# A nanobody against a Hyphomicrobiales NUDIX hydrolase

The starting design is a 112-residue nanobody that rests all three CDR loops on a NUDIX hydrolase from Hyphomicrobiales. The structures and binding effects described here are inferred by computation, not observed in experiments.

Target sequence: MSRKDKKKRPADTQHQVGALPVRERDGRLEVCLITTRETSRWSIPKGWPMKGRNDWEAARIEAEQEAGLVGTVGKKPCGSFIYWKRRAEHFDLVEVCVYPLRVNATLPTWKEIGQRQVRWVLPADAALVVEEPGLSSLLQSMKP

Starting nanobody: EVQLVESGGGLVQAGGSLRLSCVASGITISRSFMAWYRQPPGNERDWVATIFLDITEYADSVKGRFTVSRDNAKNTLYLQMNSLEPEDTATYYCWDAWNGIWGQGTLVTVSS

Predicted starting complex, target first:
């Protein structure tokens, strides 16, 4: 697909941004996963683009609001995945553009604290537990 | 099997520069979370710099003097060290976070 073809999907495919949060702890690389609020499925922090903000900045903000994560976000996507988002009477197809986030700190309180589980896991384990097949594939592709 | 091989260490006078290399095999470093550490004589390993995709980070003691980079075509991680000080004397290691693999190290000695 050309660069032009990646710009926007037809009206029935929606666009989100997500953060792939990583840290080093005790000589090991870890990835942060959170549960979705409705179905308690493991995923990464993600949400809708924000008016007046670049997509990597929106991804950084979502990670803070959903998981209390603070860090440096990369400006280049590291991948994408699709998932079906449940609506009242149908499902929407959503493509999530994923940005890397090097986490430096976790806030003591944040917007969605208590609403989601937040877990740091090894990357291989993250790939096994996330619900979206495309997210699992993205995580596996990060293996060097 | 993953291997990391550092080179470029040596003796340099204070104020000088060196460029360290870490050639990787068994992995593709373009997407890797990698770091440089250093171990001064008789001390523990200290973190120096990290690179993950387009994100780079530096220890305060080297910020502005050292630059981490990579050449994906050569599968090689670099550490450019400028304005070296005797306190920079150490064995320098590259490290791959995913596999937990260290290189053998390369010795840098900075003389006054």
């Amino acid at each position: 697909m050309s660069r032009k073809d990646k710009k926007k999907r037809p009206a029935d495919t929606q666009h989100q941004v997500g953060a792939l949060p990583v840290r080093e702890r005790d000589g090991r690389l870890e990835v942060c996963l959170i549960t979705t609020r409705e179905t308690s499925r493991w995923s990464i922090p993600k949400g809708w683009p924000m008016k007046g903000r670049n997509d990597w900045e929106a991804a950084r903000i979502e990670a803070e609001q959903e998981a209390g994560l603070v860090g440096t976000v990369g400006k280049k996507p590291c991948g994408s995945f699709i998932y079906w988002k449940r609506r009242a009477e149908h499902f929407d197809l959503v493509e999530v553009c994923v940005y890397p986030l090097r986490v430096n700190a976790t806030l003591p309180t944040w917007k969605e604290i208590g609403q989601r589980q937040v877990r740091w896991v090894l990357p291989a384990d993250a790939a096994l537990v996330v619900e979206e097949p495309g997210l699992s594939s993205l995580l596996q592709s990060m293996k060097p | 099997e993953v291997q990391l091989v550092e080179s470029g260490g040596g003796l340099v006078q204070a104020g000088g520069s060196l460029r360290l290399s870490c050639v990787a095999s068994g992995i593709t470093i373009s997407r890797s979370f990698m770091a440089w550490y250093r171990q001064p004589p008789g001390n523990e390993r200290d973190w120096v710099a990290t690179i993950f995709l387009d994100i780079t980070e530096y220890a305060d003691s080297v910020k502005g003097r050292f630059t981490v980079s990579r050449d994906n075509a050569k599968n090689t991680l670099y550490l450019q060290m400028n304005s070296l000080e005797p306190e920079d004397t150490a064995t320098y290691y590259c490290w791959d976070a995913w596999n937990g693999i260290w290189g053998q190290g390369t010795l840098v000695t900075v003389s006054s």

Numbering runs sequentially along each chain, not by an antibody scheme. The binder's CDR2 lies across the target's strands: F52 and L53 cover target P100 and M142, D54 hydrogen-bonds to the backbone of K75 and K76, I55 spans T72 to G74, and E57 forms a salt bridge with R102. In CDR1, F33 meets target V22, L29 and R102, while I27 and S32 touch the C-terminal P144. CDR3 places W95 against target E24 and G27, and W98 between P123 and the last residues of the chain.

Each mutant is built from the working design, the best so far, and compared with it. All substitutions are in the binder.

## 1. F52S

With F52S in CDR2, computed binding goes down sharply. The phenylalanine covers target V22, P100 and M142, whereas the serine mutant cannot be placed reliably. A small polar side chain probably leaves this hydrophobic patch unfilled.

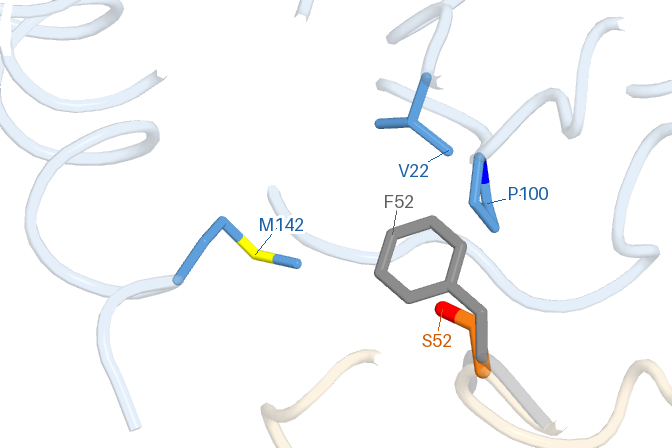
F52S overlaid on the earlier pose near target V22, P100 and M142, with the old side chain gray, the new one orange and target residues blue. In every panel, a dashed line is a polar contact in that particular model; the text goes by what most predictions agree on, which may be fewer bonds.

## 2. S32R+F33Y+G100R

S32R+F33Y+G100R underperforms badly in silico. Beforehand, S32 touches target P144, F33 lies against V22, L29 and R102, and binder G100 makes no lasting contact. Afterwards there is no dependable pose. Added positive charge on a lysine- and arginine-rich surface could be responsible, as could the new hydroxyl, but the effects cannot be separated.

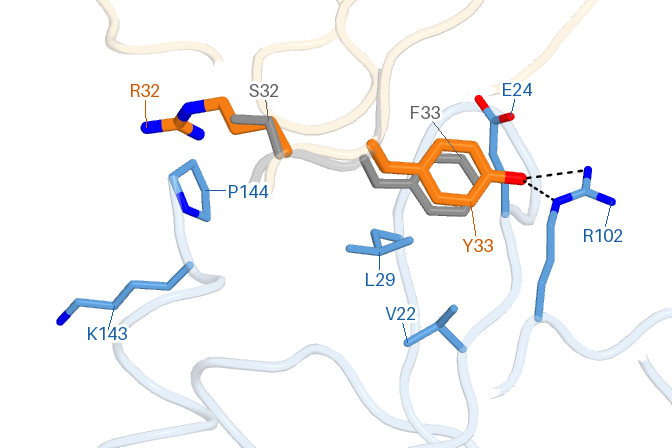
F33Y and S32R with target V22, E24, L29, R102, K143 and P144.

## 3. L53D

L53D in CDR2 is far inferior by the score. Leucine sits on target C78, P100 and M142, and with aspartate the binding mode becomes uncertain. Burying a carboxylate among these nonpolar groups would cost it water without offering a partner charge.

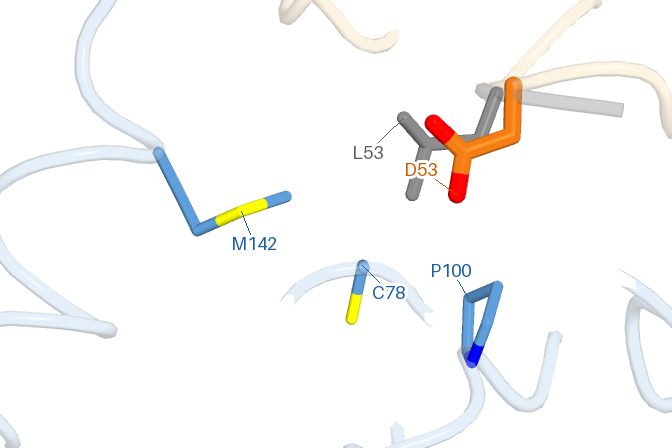
L53D overlaid on the earlier pose beside target C78, P100 and M142.

## 4. W98N

Computed binding goes down steeply with W98N in CDR3. The indole spans target P123, M142, K143 and P144, and the asparagine mutant has no well-defined placement. A short amide is presumably unable to replace that broad nonpolar face.

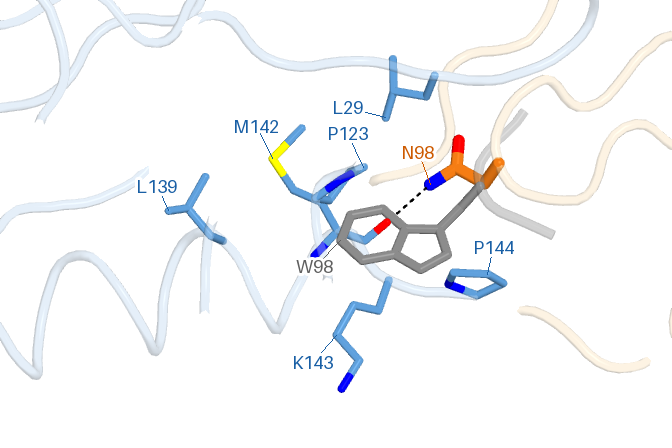
W98N among target L29, P123, L139 and M142 to P144.

## 5. G26E

G26E in CDR1 underperforms in silico. Neither residue makes a persistent contact with the target. Elsewhere, binder R31 gains a hydrogen bond to target S141, and L53 loses touch with M142. These shifts do not clearly explain the result, though the loop may need glycine's flexibility. The starting nanobody remains the working design.

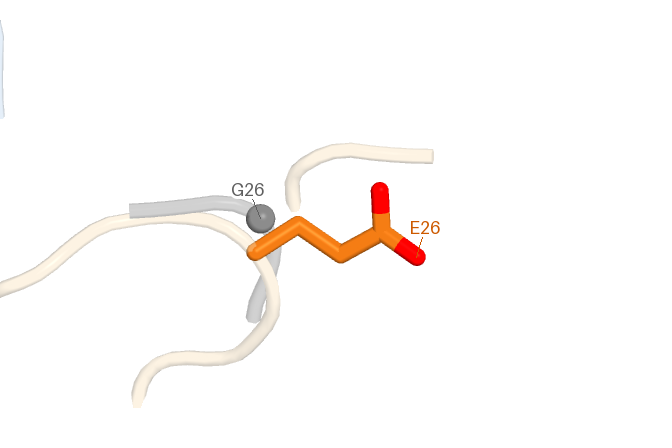
G26E, with no target residue near enough to draw.

## 6. N99Y

With N99Y in CDR3, computed binding goes up. Asparagine only grazes target P144, while tyrosine rests against it. Aromatic rings pair well with proline, which plausibly accounts for the gain. Binder I55 also picks up target L101, and L53 lets go of M142. Y99 enters the working design.

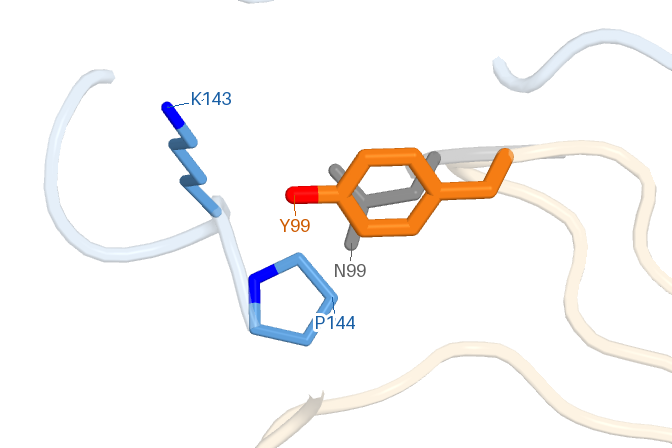
N99Y beside target K143 and P144.

## 7. W95K

W95K, at the base of CDR3, is far superior by the score. Tryptophan simply leans on target E24 and G27. Lysine keeps the G27 contact, hydrogen-bonds to that residue's backbone and forms a salt bridge with E24.

The neighbours join in: binder Y37 hydrogen-bonds to E24, and A97 touches E24 and makes a backbone-to-backbone hydrogen bond with target L29. This acidic spot appears better served by a complementary charge than by aromatic bulk. K95 is carried forward.

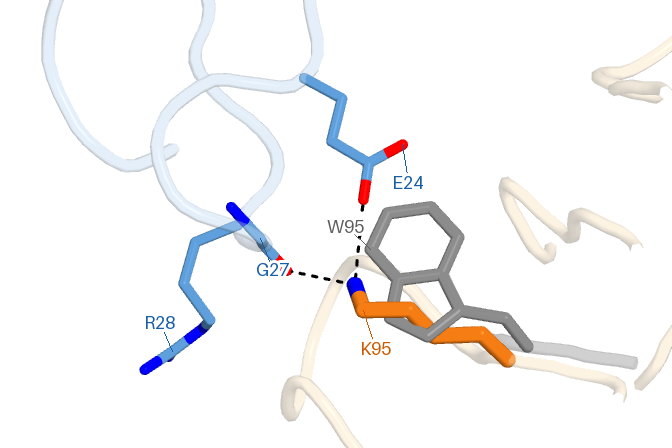
W95K with target E24, G27 and R28.

## 8. Y99V

Y99V is inferior by the score. Tyrosine's contact with target P144 disappears, and valine only brushes R28. Binder T28 and S32 now reach P144 and W98 reaches L29, while E57 loses some contact with R102. The short, branched side chain seems a poor stand-in for the ring, and Y99 stays.

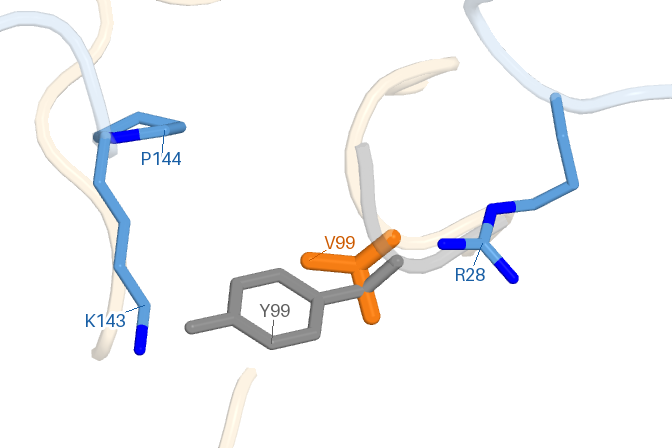
Y99V near target R28, K143 and P144.

## 9. D54Y+A97D+W98I

For D54Y+A97D+W98I, computed binding goes down a long way. In the working design, D54 bonds to the backbone of target K75 and K76, A97 lies against E24 and L29, and W98 covers P123 and the C-terminal residues. The mutant yields no trustworthy pose. It removes a carboxylate from the target's backbone, puts another near acidic E24 and shrinks the indole, and any of these could contribute.

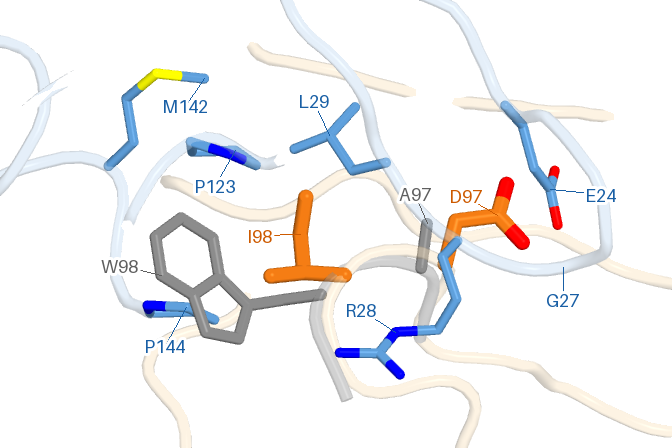
W98I and A97D overlaid on the earlier pose, with target E24, G27 to L29, P123, M142 and P144.

## 10. L53P

L53P underperforms by a wide margin in silico. Leucine contacts target C78 and P100, but the proline mutant's position is unresolved. Proline is nonpolar, yet it is shorter, constrains the backbone and lacks an amide hydrogen. Together with L53D, this suggests the site needs both a hydrophobic side chain and a suitable loop shape.

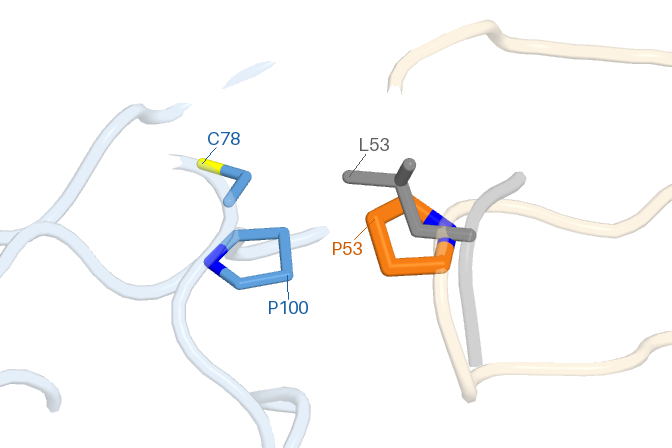
L53P next to target C78 and P100.

## 11. I27G

I27G in CDR1 is much inferior by the score. Isoleucine touches target P144, and glycine holds no stable contact. Binder T28 moves onto P144, R31 trades its backbone partner from S141 to C78, F52 regains M142, and A97 loses its nonpolar contact with L29. The isoleucine may brace CDR1 as well as cover the proline.

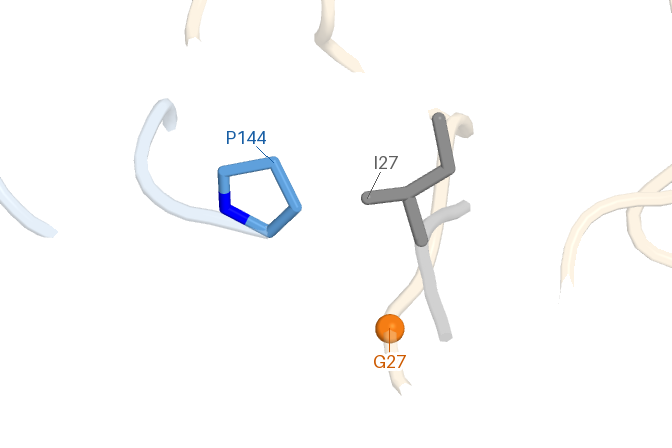
I27G beside target P144.

## 12. D54L

Computed binding goes down heavily with D54L in CDR2. Aspartate touches target G74 and hydrogen-bonds to the backbone of K75 and K76. Leucine is similar in shape but merely rests on K76. Its side chain cannot accept hydrogen bonds, so their loss is the likely cause, perhaps along with the loss of negative charge near the lysines.

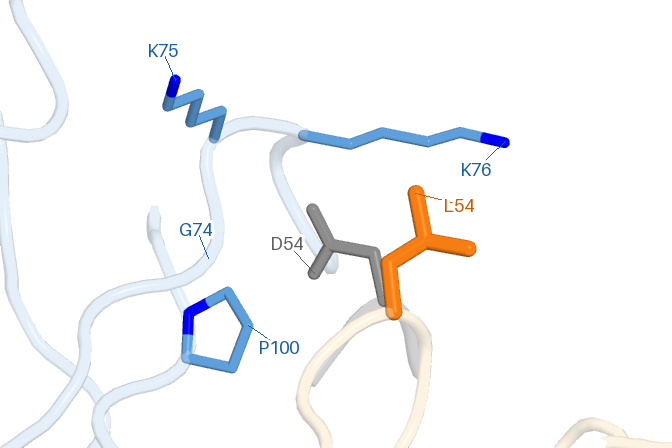
D54L with target G74, K75, K76 and P100.

## 13. L53I+D96N+Y99R

L53I+D96N+Y99R strongly underperforms in silico. I53 retains target C78 and P100 and adds K76. N96 loses the aspartate's faint contacts with G27 and P144, and R99 exchanges the ring's contact with P144 for a hydrogen bond to the K143 backbone.

Among other shifts, binder F33 leaves target E24 and E57 loses its hydrogen bond to N104. The added positive charge may suit this basic surface poorly, but no single substitution can be blamed.

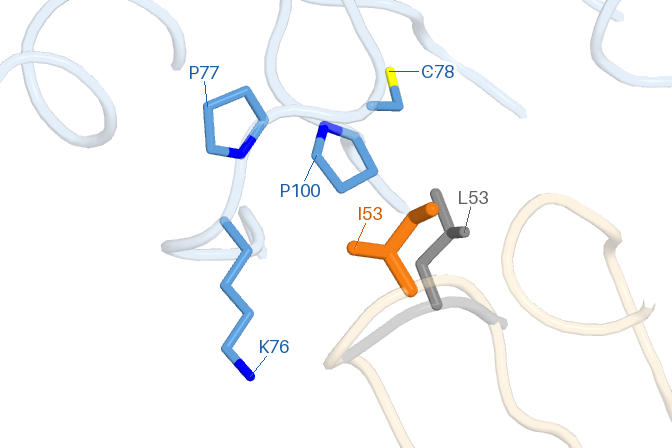
L53I among target K76, P77, C78 and P100.

## 14. S32A+F52W+G100N

S32A+F52W+G100N outperforms the working design in silico. A32 settles onto target P144, which serine only skims. W52 keeps V22 and P100 and extends to L20, and binder N100 makes fuller contact with target G27 than glycine does.

The gain comes despite the loss of binder Y37's hydrogen bond to E24 and of contacts from F33 to E24 and E57 to R102. A larger ring at 52 fits the lesson of F52S, although the credit cannot be divided. All three substitutions are kept.

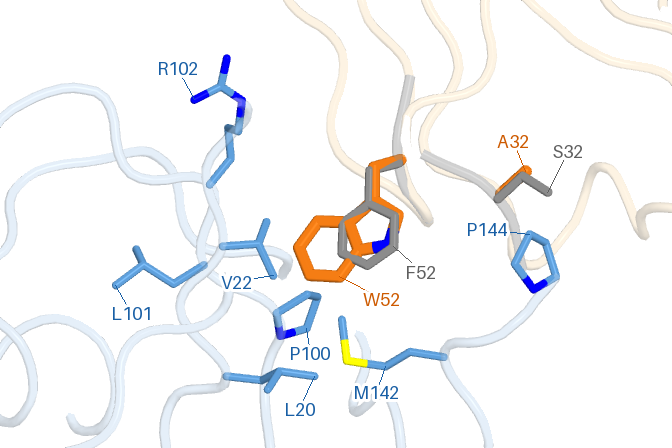
F52W and S32A with target L20, V22, P100 to R102, M142 and P144.

## 15. K95W+W98G+Y99T

With K95W+W98G+Y99T, computed binding goes down greatly. W95 still touches target E24 and G27, but without lysine's salt bridge and hydrogen bond. G98 gives up the indole's broad footprint and only grazes P144. T99 does contact P144, which Y99 now meets only lightly, while binder R31 and A32 lose it. The changes at 95 and 98 are the likeliest causes, given the earlier single mutants, though neither is isolated here.

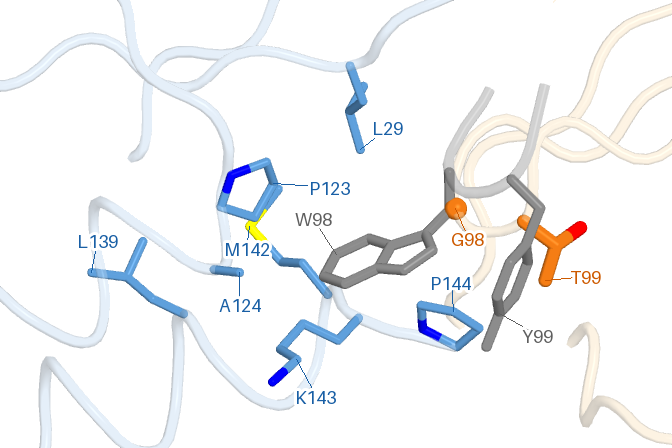
W98G and Y99T with target L29, P123, A124, L139 and M142 to P144.

## The resulting design

The best design is mutant 14, which carries S32A+F52W+W95K+N99Y+G100N. It is far superior to the start by the score, and its interface is predicted with confidence.

Final nanobody: EVQLVESGGGLVQAGGSLRLSCVASGITISRAFMAWYRQPPGNERDWVATIWLDITEYADSVKGRFTVSRDNAKNTLYLQMNSLEPEDTATYYCKDAWYNIWGQGTLVTVSS

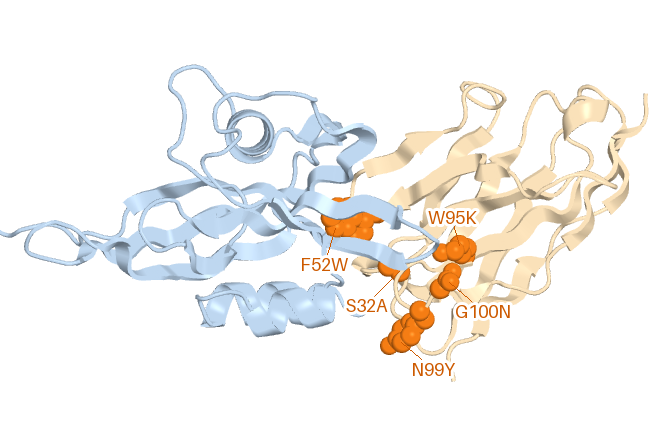
The whole final complex, with the target pale blue, the binder pale orange and side chains that differ from the start as orange spheres.

## What this target wants

The predictions favor a hydrophobic centre with well-matched polar edges. Over the target's strands around V22 and P100, they call for a large aromatic at binder position 52 and leucine at 53. F33, I55 and the E57 salt bridge to target R102 persist alongside, though none is tested alone.

At the edges, the models favor aspartate at 54 for the backbone of target K75 and K76, and lysine at 95 for E24 and G27. Around the target's C-terminus, they favor tryptophan at 98, isoleucine at 27 and tyrosine at 99, with alanine at 32 supported only in combination.

The changes predicted to weaken binding, and so to avoid, are small polar residues at 52 or 98, aspartate or proline at 53, a hydrophobic replacement for D54, removal of the I27 side chain, valine at 99 and glutamate at 26.